Client: The target is molybdenum cofactor biosynthesis protein MoaE, from the TACK group.

Target sequence: MRKQANRGVHASIIKDELDVRQIVNEMISQGEEEGALVMFLGFVKGMVNGIKVMKLKFEAYEPLASNKLAEIVRQESKEVKDIRVYHRVGELKPNDPIIYIFVSAKNRHTAFETAKRVLERVKHEVPIFKLEIREDGEYWVVGDNKRVKRSKLGNDDH

Starting minibinder sequence: DKKIKMIRKIIKDMGKDTKQLYKPLRLLENAENEGEYDFIYRRIIFILKQLKEEGVKINIPKELQ

This is the structural model for those sequences.
């Protein structure tokens, strides 16, 4: 029997919020032996080190960012039924969703481990620039914890 | 700045689609501190390496790596 034609990889850079309920329902309906779905939702923090966050700006280097997302999902899908990854770009405010990762697997151990691994790969392999605009200035966000103050010219929007 | 000149030449030698790389290069040129410079520089090299992996013909001098 021939493999089913590729239906496309559920990985993309997006601007708008997702209909999470619709995605969850779609993934559950495809299950046969699956019994776990894990969602990781990253969202904009309201404060960092006691300082209010006003907004975040995300810029993706395309088409490389989308290609890397798809590559990660393709490689990690060997162990699970379905993985979907969506990362927002543009200006996001406190409490806005940033990144959605969905993993549907036979058991919870595999679902959690896969979701964690995918998140780490997205953070380290996908060329997305994150600028954090706080009350005290603008900061490039590097990896997990590092902030590097942006120069006061701040003129990337000319 | 030697590194900026090298990066600019690499971008020019790539030809088409160089417009998207000039924004990071301008940010690098305008960086006011070593931390910001290093961050932007590393991101530029990261992108160049990924483009090379995808088949774009790029020669990244060892001095930049």
């Amino acid at each position: 029997m021939r493999k089913q034609a590729n239906r496309g990889v559920h990985a993309s850079i997006i601007k708008d919020e997702l209909d999470v309920r619709q995605i969850v329902n779609e993934m559950i309906s495809q299950g046969e032996e699956e019994g776990a779905l894990v969602m990781f939702l990253g969202f904009v923090k309201g404060m960092v080190n006691g300082i209010k966050v006003m907004k975040l700006k995300f810029e993706a280097y395309e088409p490389l960012a989308s290609n890397k997302l798809a590559e990660i999902v393709r490689q990690e899908s060997k162990e699970v039924k379905d993985i979907r990854v969506y990362h927002r770009v543009g200006e996001l405010k406190p409490n806005d969703p940033i990144i959605y990762i969905f993993v549907s697997a036979k058991n919870r151990h595999t679902a959690f481990e896969t979701a964690k691994r995918v998140l780490e790969r997205v953070k380290h392999e996908v060329p997305i620039f994150k600028l954090e605009i706080r009350e005290d200035g603008e900061y490039w966000v590097v990896g997990d914890n590092k902030r590097v103050k942006r120069s006061k010219l701040g003129n990337d929007d000319h | 700045d030697k590194k900026i000149k090298m990066i600019r030449k690499i971008i020019k030698d790539m030809g088409k689609d160089t417009k998207q790389l000039y924004k990071p290069l301008r940010l690098l040129e305008n960086a006011e501190n070593e931390g910001e410079y290093d961050f932007i520089y590393r991101r530029i090299i990261f992108i160049l390496k990924q483009l090379k992996e995808e088949g774009v013909k790029i020669n990244i001098p060892k001095e930049l790596q």

Consultant: All the structures and binding outcomes here are computed predictions, and none is measured in an experiment.

Client: The first round makes the change Pro24Leu in the binder's second helix, where the proline only grazes target Phe129. Is it predicted to harm or help the complex?

Consultant: To help. Leu24 rests against the Phe129 ring, probably because its longer nonpolar side chain reaches a surface that proline hardly covers. Leucine also generally suits a helix better. This design becomes the reference, meaning the best so far, on which the next change is made.

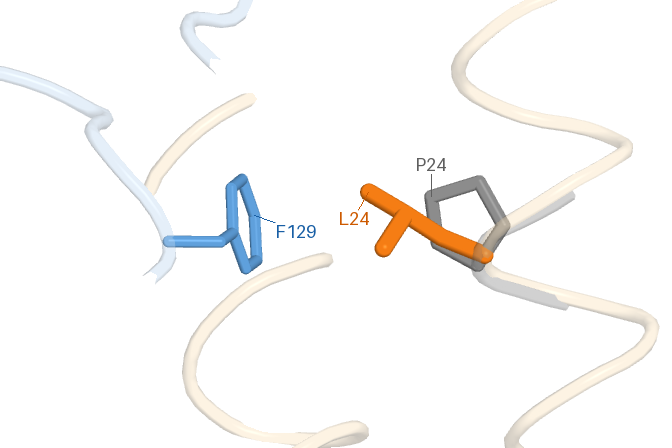
Pro24Leu beside target Phe129, with the old side chain in gray, the new one in orange and the target in blue. Throughout, dashed lines are the polar contacts of just the one model drawn; only those that persist from model to model count as bonds in the text.

Client: Next is Leu51Lys, in the binder's third helix. The leucine lies against target Tyr61 and Leu64. Would predicted binding differ from the reference?

Consultant: Yes, it is predicted to be far weaker. No reliable bound arrangement emerges, so the lysine's contacts are unknown. A charged tip is presumably a poor match for this largely nonpolar patch. Leu51 stays.

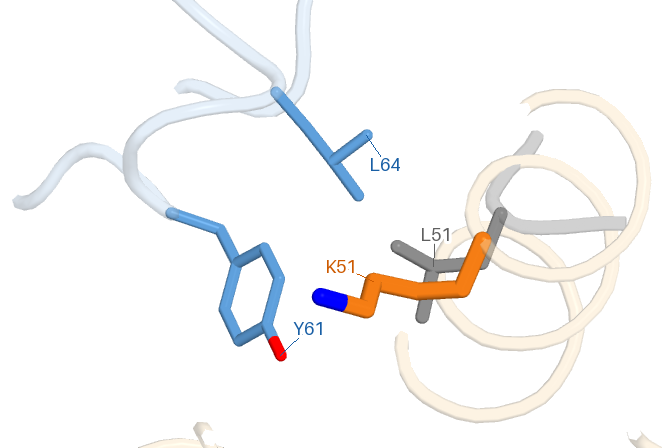
Leu51Lys with target Tyr61 and Leu64.

Client: A turn earlier in that helix, binder Ile47 touches target Tyr61 and Phe129. Is Ile47Ser likely to harm binding?

Consultant: Yes, it is predicted to be very harmful, and the binder cannot be placed with confidence. Serine is small and polar, so it probably cannot fill the space that isoleucine occupies against the two aromatic rings. The reference keeps Ile47.

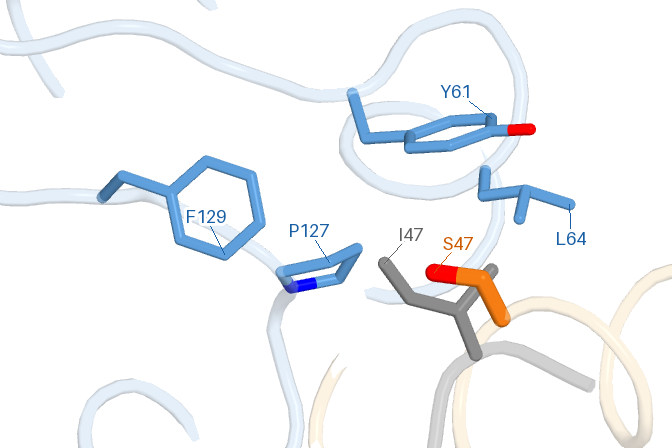
Ile47Ser with target Tyr61, Leu64, Pro127 and Phe129.

Client: Glu36His and Gln50Asp come together in the third helix. Glu36 hydrogen-bonds to target Trp140 and Ser151 and touches Arg150. Binder Gln50 meets target Leu64 and hydrogen-bonds to the Glu125 backbone. Is modelled binding tighter, looser or the same?

Consultant: Much looser, with no dependable complex to inspect. Either change could disrupt hydrogen bonds, since histidine lacks glutamate's negative charge, and aspartate is shorter than glutamine and lacks its donor group. Their effects cannot be separated, and neither is kept.

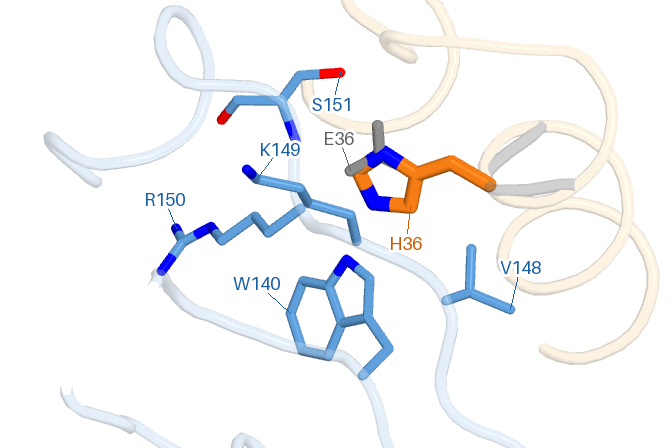
Glu36His, laid onto the earlier design's pose, with target Trp140, Arg150 and Ser151.

Client: Now Glu32Asp is paired with Leu51Lys. Glu32, in a binder loop, touches target Ser151 and hydrogen-bonds to it through its own backbone, while Leu51 covers target Tyr61 and Leu64. Is the prediction beneficial, detrimental or neutral?

Consultant: Strongly detrimental, and the binder's position is uncertain. Leu51Lys has a similar effect alone, so this says little about shortening the loop residue. Both are dropped.

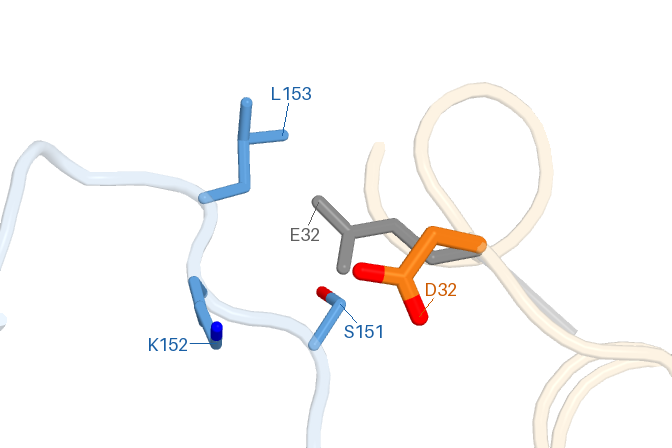
Glu32Asp with target Ser151, Lys152 and Leu153.

Client: Leu51Trp replaces that same leucine beside target Tyr61 and Leu64. Is it harmful or helpful to the modelled complex?

Consultant: Neither; it is roughly neutral. Trp51 keeps both neighbours, reaches target Pro63 and adds a hydrogen bond to Tyr61. Elsewhere, binder Gln20 and Glu36 lose hydrogen bonds, and binder Lys23 loses its salt bridge to target Glu59, so gains and losses may cancel. The site seems to accept hydrophobic bulk much better than a positive charge. The reference retains leucine.

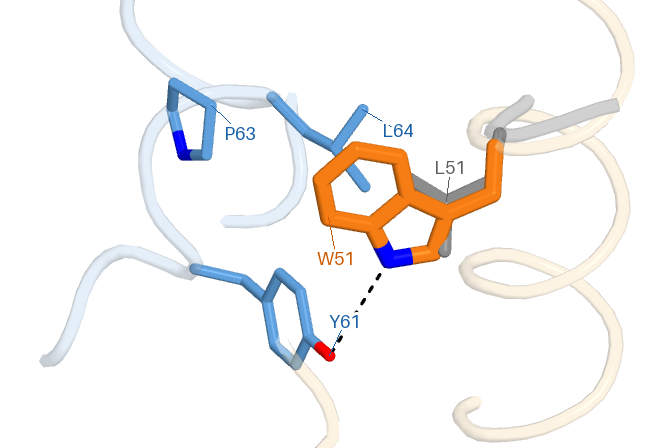
Leu51Trp with target Tyr61, Pro63 and Leu64.

Client: What about Arg43Ser with Ile47Asp? Arg43, in the third helix, leans on target Phe129 and hydrogen-bonds to the Ile128 backbone. Binder Ile47 meets target Tyr61 and Phe129. Would the pair alter predicted binding?

Consultant: Yes, it is predicted to be much weaker, with no trustworthy placement. Burying aspartate against aromatic rings is probably costly, and serine lacks arginine's reach, but either or both could be responsible. The reference stands.

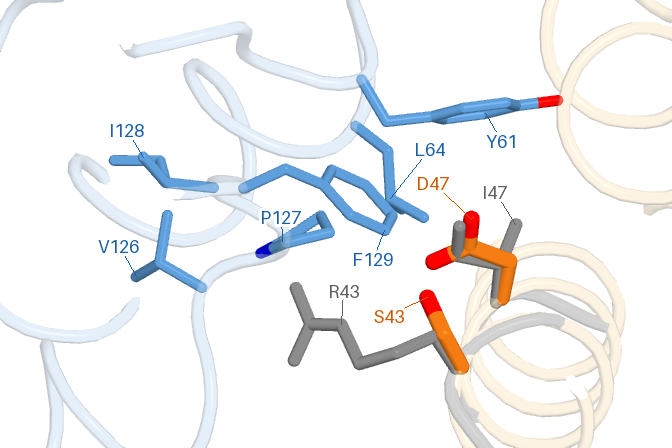
Arg43Ser and Ile47Asp, laid onto the earlier design's pose, with target Tyr61, Ile128 and Phe129.

Client: Phe39Arg replaces a third-helix ring that sits against target Trp140 and Val142. Is that likely to be harmful?

Consultant: Yes, the predicted loss is large, and the complex is too uncertain to show where the arginine goes. These target strand residues offer a hydrophobic surface, which plausibly suits a phenyl ring better than a flexible, charged chain. Phe39 stays.

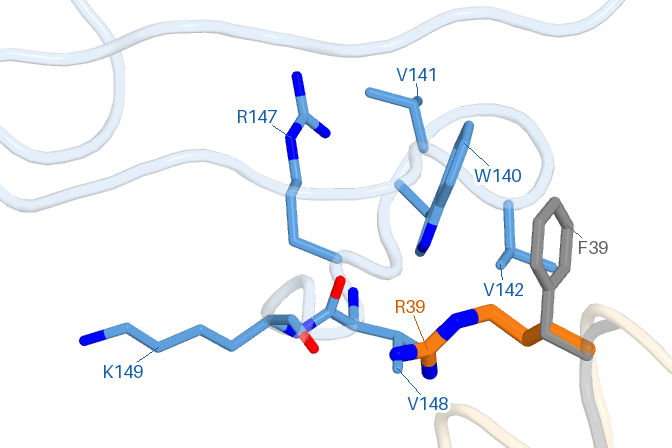
Phe39Arg, laid onto the earlier design's pose, with target Trp140, Val142 and Val148.

Client: This round combines Phe46Lys and Ile47Ser. Phe46 contacts target Glu125 and Pro127, and its neighbour Ile47 contacts target Tyr61 and Phe129. What is the predicted verdict: tighter, looser or the same?

Consultant: Far looser, without a credible docked structure. Ile47Ser is enough to do that by itself, so the lysine's own effect remains unknown, except that it brings no rescue. Neither change carries forward.

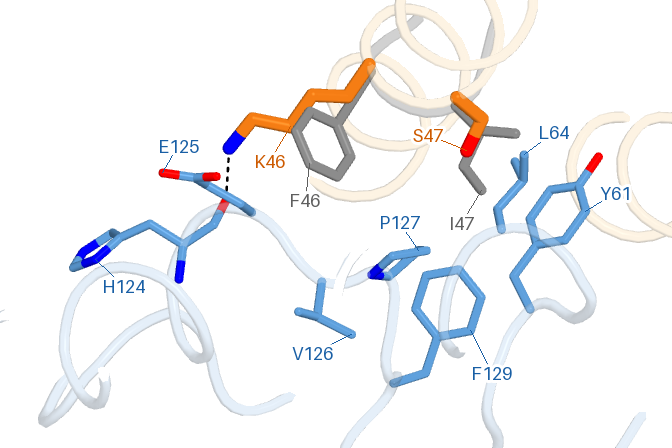
Phe46Lys and Ile47Ser with target Tyr61, Glu125, Pro127 and Phe129.

Client: Leu24Phe puts a ring where the binder's leucine touches target Phe129. Which label fits the prediction: beneficial, detrimental or neutral?

Consultant: Detrimental. Phe24 still touches Phe129. Binder Gln20 gains a hydrogen bond to target Glu59, while binder Glu54 loses a salt bridge to target Arg2. These contacts do not clearly explain the decline, though the rigid ring may fit less comfortably. Leu24 remains.

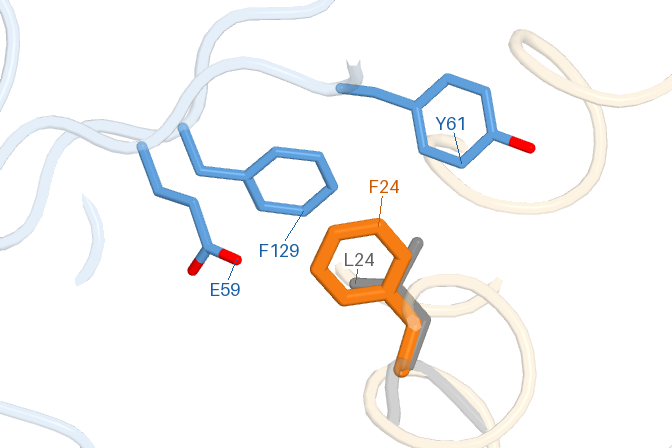
Leu24Phe with target Glu59, Tyr61 and Phe129.

Client: Lys23Tyr now accompanies Ile47Ser. Lys23, in the second helix, forms a salt bridge with target Glu59, and Ile47 lies against target Tyr61 and Phe129. Does the prediction call this harmful or helpful?

Consultant: Very harmful, with no convincing position for the binder. Tyrosine cannot form the salt bridge, but the serine could account for the whole result. Both changes are set aside.

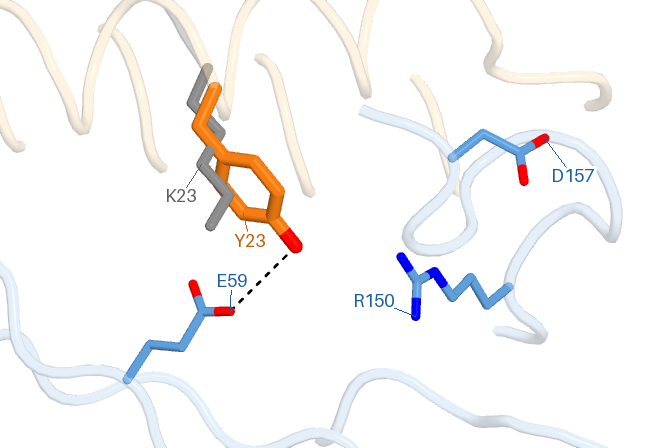
Lys23Tyr with target Glu59, Arg150 and Asp157.

Client: Then come Ile47Asn and Glu54Asp, both in the third helix. Ile47 has those same aromatic partners, while Glu54 touches target Leu64, forms a salt bridge with Arg2 and sits near the like-charged Glu71. Would binding be expected to differ?

Consultant: Yes, it is expected to be far weaker, and the new contacts cannot be read reliably. Asparagine is close to isoleucine in size but polar, so the result fits a need for nonpolar packing at 47. Shortening Glu54 may also contribute. The reference is unchanged.

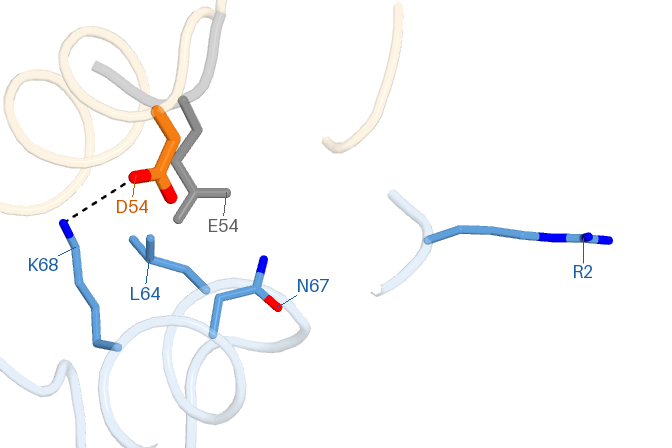
Glu54Asp with target Arg2, Leu64, Asn67 and Lys68.

Client: Leu27Arg puts a charge in the second helix, where leucine rests on target Trp140. Is it likely to harm binding?

Consultant: No, it is predicted to be highly beneficial. Arg27 stays against Trp140 and adds salt bridges to target Glu59 and Asp156. Its long stem probably stands in for leucine while its tip finds opposite charges. Elsewhere, binder Asn33 gains a hydrogen bond to the target's Lys149 backbone, and binder Phe39 and Ile47 reach target Phe129 and Pro127, respectively. This is the new reference.

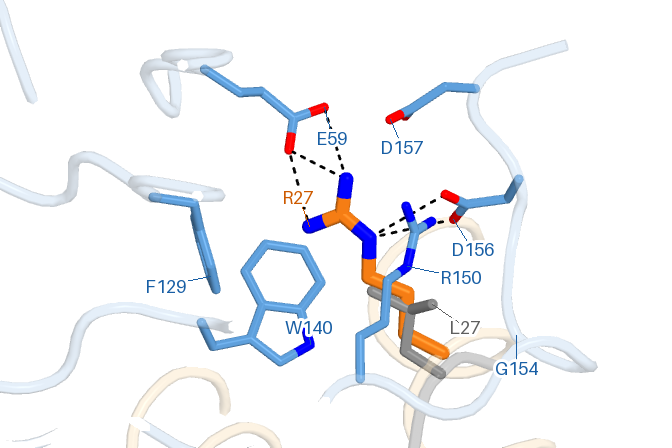
Leu27Arg with target Glu59, Trp140 and Asp156.

Client: Ile40Phe and Phe46Met arrive together in the third helix. Ile40 touches target Trp140, and Phe46 touches target Glu125 and Pro127. Is computed binding tighter, looser or the same?

Consultant: Tighter. Phe40 spans target Phe129 and Trp140, while Met46 keeps only the contact with target Pro127. Binder Ile47 also reaches target Leu64, though binder Arg43 loses its hydrogen bond to the target backbone. Broader aromatic packing is a plausible reason, but neither change is tested alone, so the credit belongs to the pair. Both enter the reference.

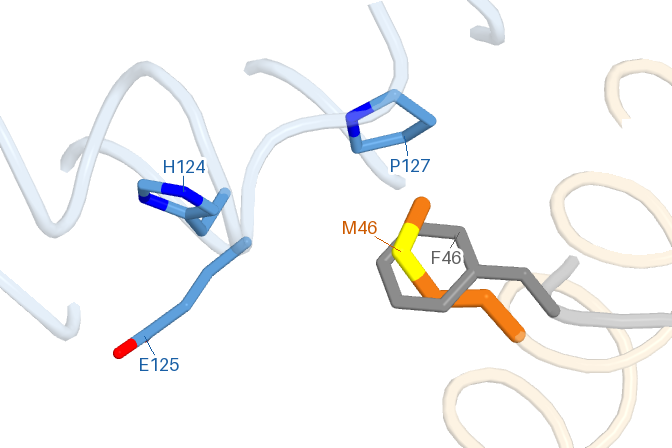
Phe46Met with target His124, Glu125 and Pro127.

Client: Next are Leu24Ser and Glu32Asn. Leu24 now touches target Tyr61 as well as Phe129, and Glu32 sits against target Ser151 with a backbone hydrogen bond. Would you label the prediction beneficial, detrimental or neutral?

Consultant: Strongly detrimental. Ser24 makes no consistent contact, whereas Asn32 still touches and hydrogen-bonds to target Ser151. Binder Glu36 and Ile47 also lose some packing. Uncovering the target's aromatic rings seems the likelier cause, although the changes are not separated. Neither is kept.

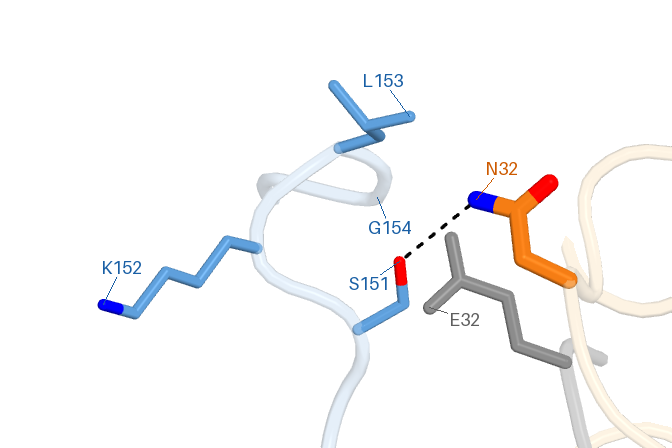
Glu32Asn with target Ser151, Lys152, Leu153 and Gly154.

Client: Glu36Tyr comes alone. The glutamate lies against target Trp140, Arg150 and Ser151, hydrogen-bonding to the tryptophan and to the serine's side chain and backbone. Is the change predicted to harm or help?

Consultant: To harm, by a wide margin. Tyr36 touches the same residues and adds target Val148, but the hydrogen bonds disappear. This suggests that the site needs the carboxylate as an acceptor, and that extra packing is no substitute. Glu36 stays.

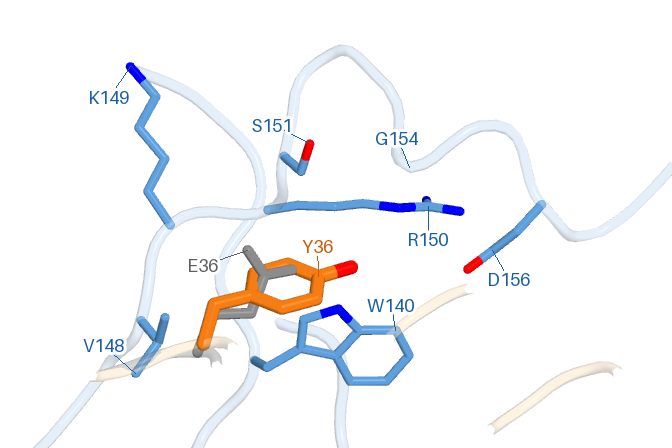
Glu36Tyr with target Trp140, Val148, Arg150 and Ser151.

Client: Gln20Leu and Lys23His alter the second helix. Gln20 touches target Tyr61 and hydrogen-bonds to the Glu62 backbone, while Lys23 pairs with target Glu59. Would modelled binding differ from the reference?

Consultant: Yes, it is modelled as much weaker, with no well-defined complex. Leucine's side chain cannot hydrogen-bond, and histidine is mostly uncharged at neutral pH, so both polar links may be lost. Which matters more is unresolved, and both original residues remain.

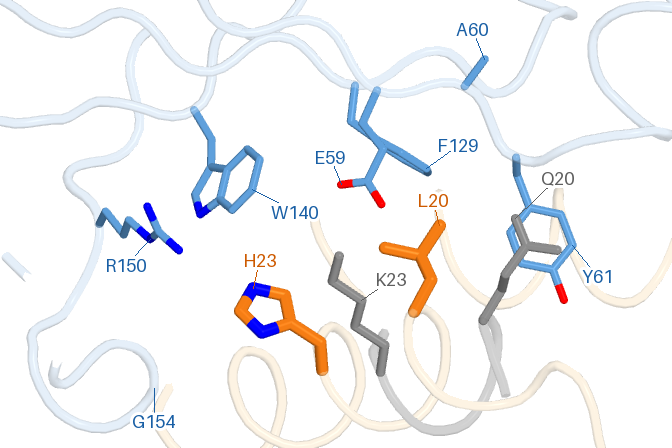
Gln20Leu and Lys23His with target Glu59, Ala60 and Tyr61.

Client: Gln50Tyr replaces a glutamine that now touches target Leu64 and Lys68 and hydrogen-bonds to the Glu125 backbone. Is it likely to be harmful?

Consultant: No, it is predicted to be about neutral. Tyr50 preserves those interactions and adds packing against Glu125, so it probably does much the same job. Binder Arg27 gains a salt bridge to target Asp157, and binder Arg43 a hydrogen bond to the target's Lys123 backbone, without clear benefit. The reference keeps Gln50.

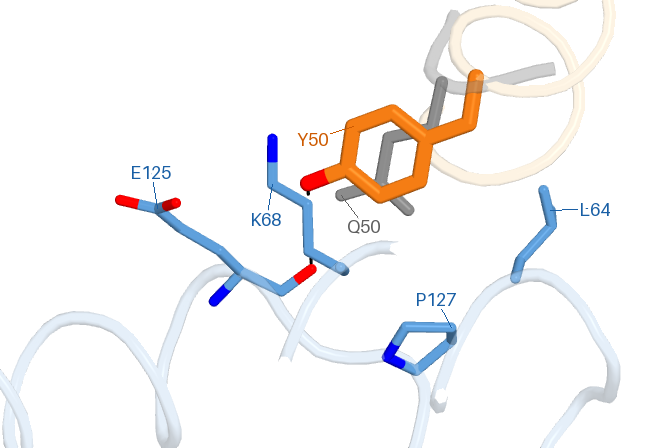
Gln50Tyr with target Leu64, Lys68, Glu125 and Pro127.

Client: Which design comes out best overall?

Consultant: The one carrying Pro24Leu, Leu27Arg, Ile40Phe and Phe46Met. It is predicted to bind far better than the starting design, with a confidently modelled interface.

Its sequence is: DKKIKMIRKIIKDMGKDTKQLYKLLRRLENAENEGEYDFFYRRIIMILKQLKEEGVKINIPKELQ

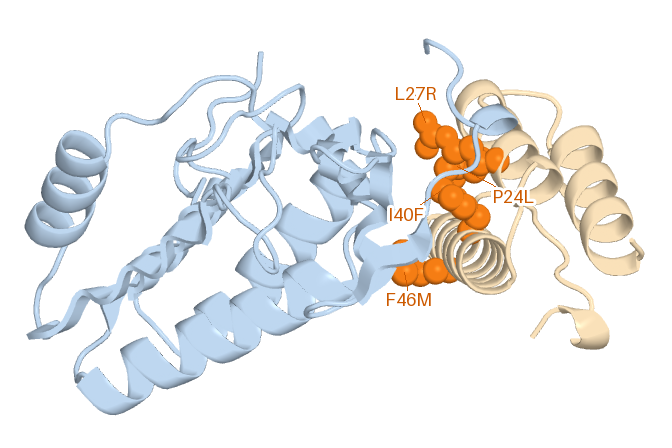
The whole final complex, with the target in pale blue, the binder in pale orange and the side chains that differ from the start as orange spheres.

Client: What does this target want from a binder?

Consultant: The predictions favor a hydrophobic face on two helices, covering target Tyr61, Leu64, Pro127, Phe129 and Trp140. Single changes point to binder Leu24, Phe39, Ile47 and Leu51 as its supports. Leucine does better than proline or phenylalanine at 24, while 51 also tolerates tryptophan. Phe40 and Met46 are favored as a pair.

Around that face, they favor polar side chains with specific partners. Binder Arg27 covers target Trp140 and pairs with Glu59, a salt bridge that persists in the final model although the one to target Asp156 does not. Binder Glu36 hydrogen-bonds to target Trp140 and Ser151, and either glutamine or tyrosine at 50 reaches the target's Glu125 backbone. Keeping binder Gln20, Lys23 and Arg43 looks prudent, though that evidence comes only from paired changes.

The predictions argue against arginine at 39, lysine at 51, small polar residues at 47 and probably at 24, and trading the hydrogen bonds of Glu36 for bulk.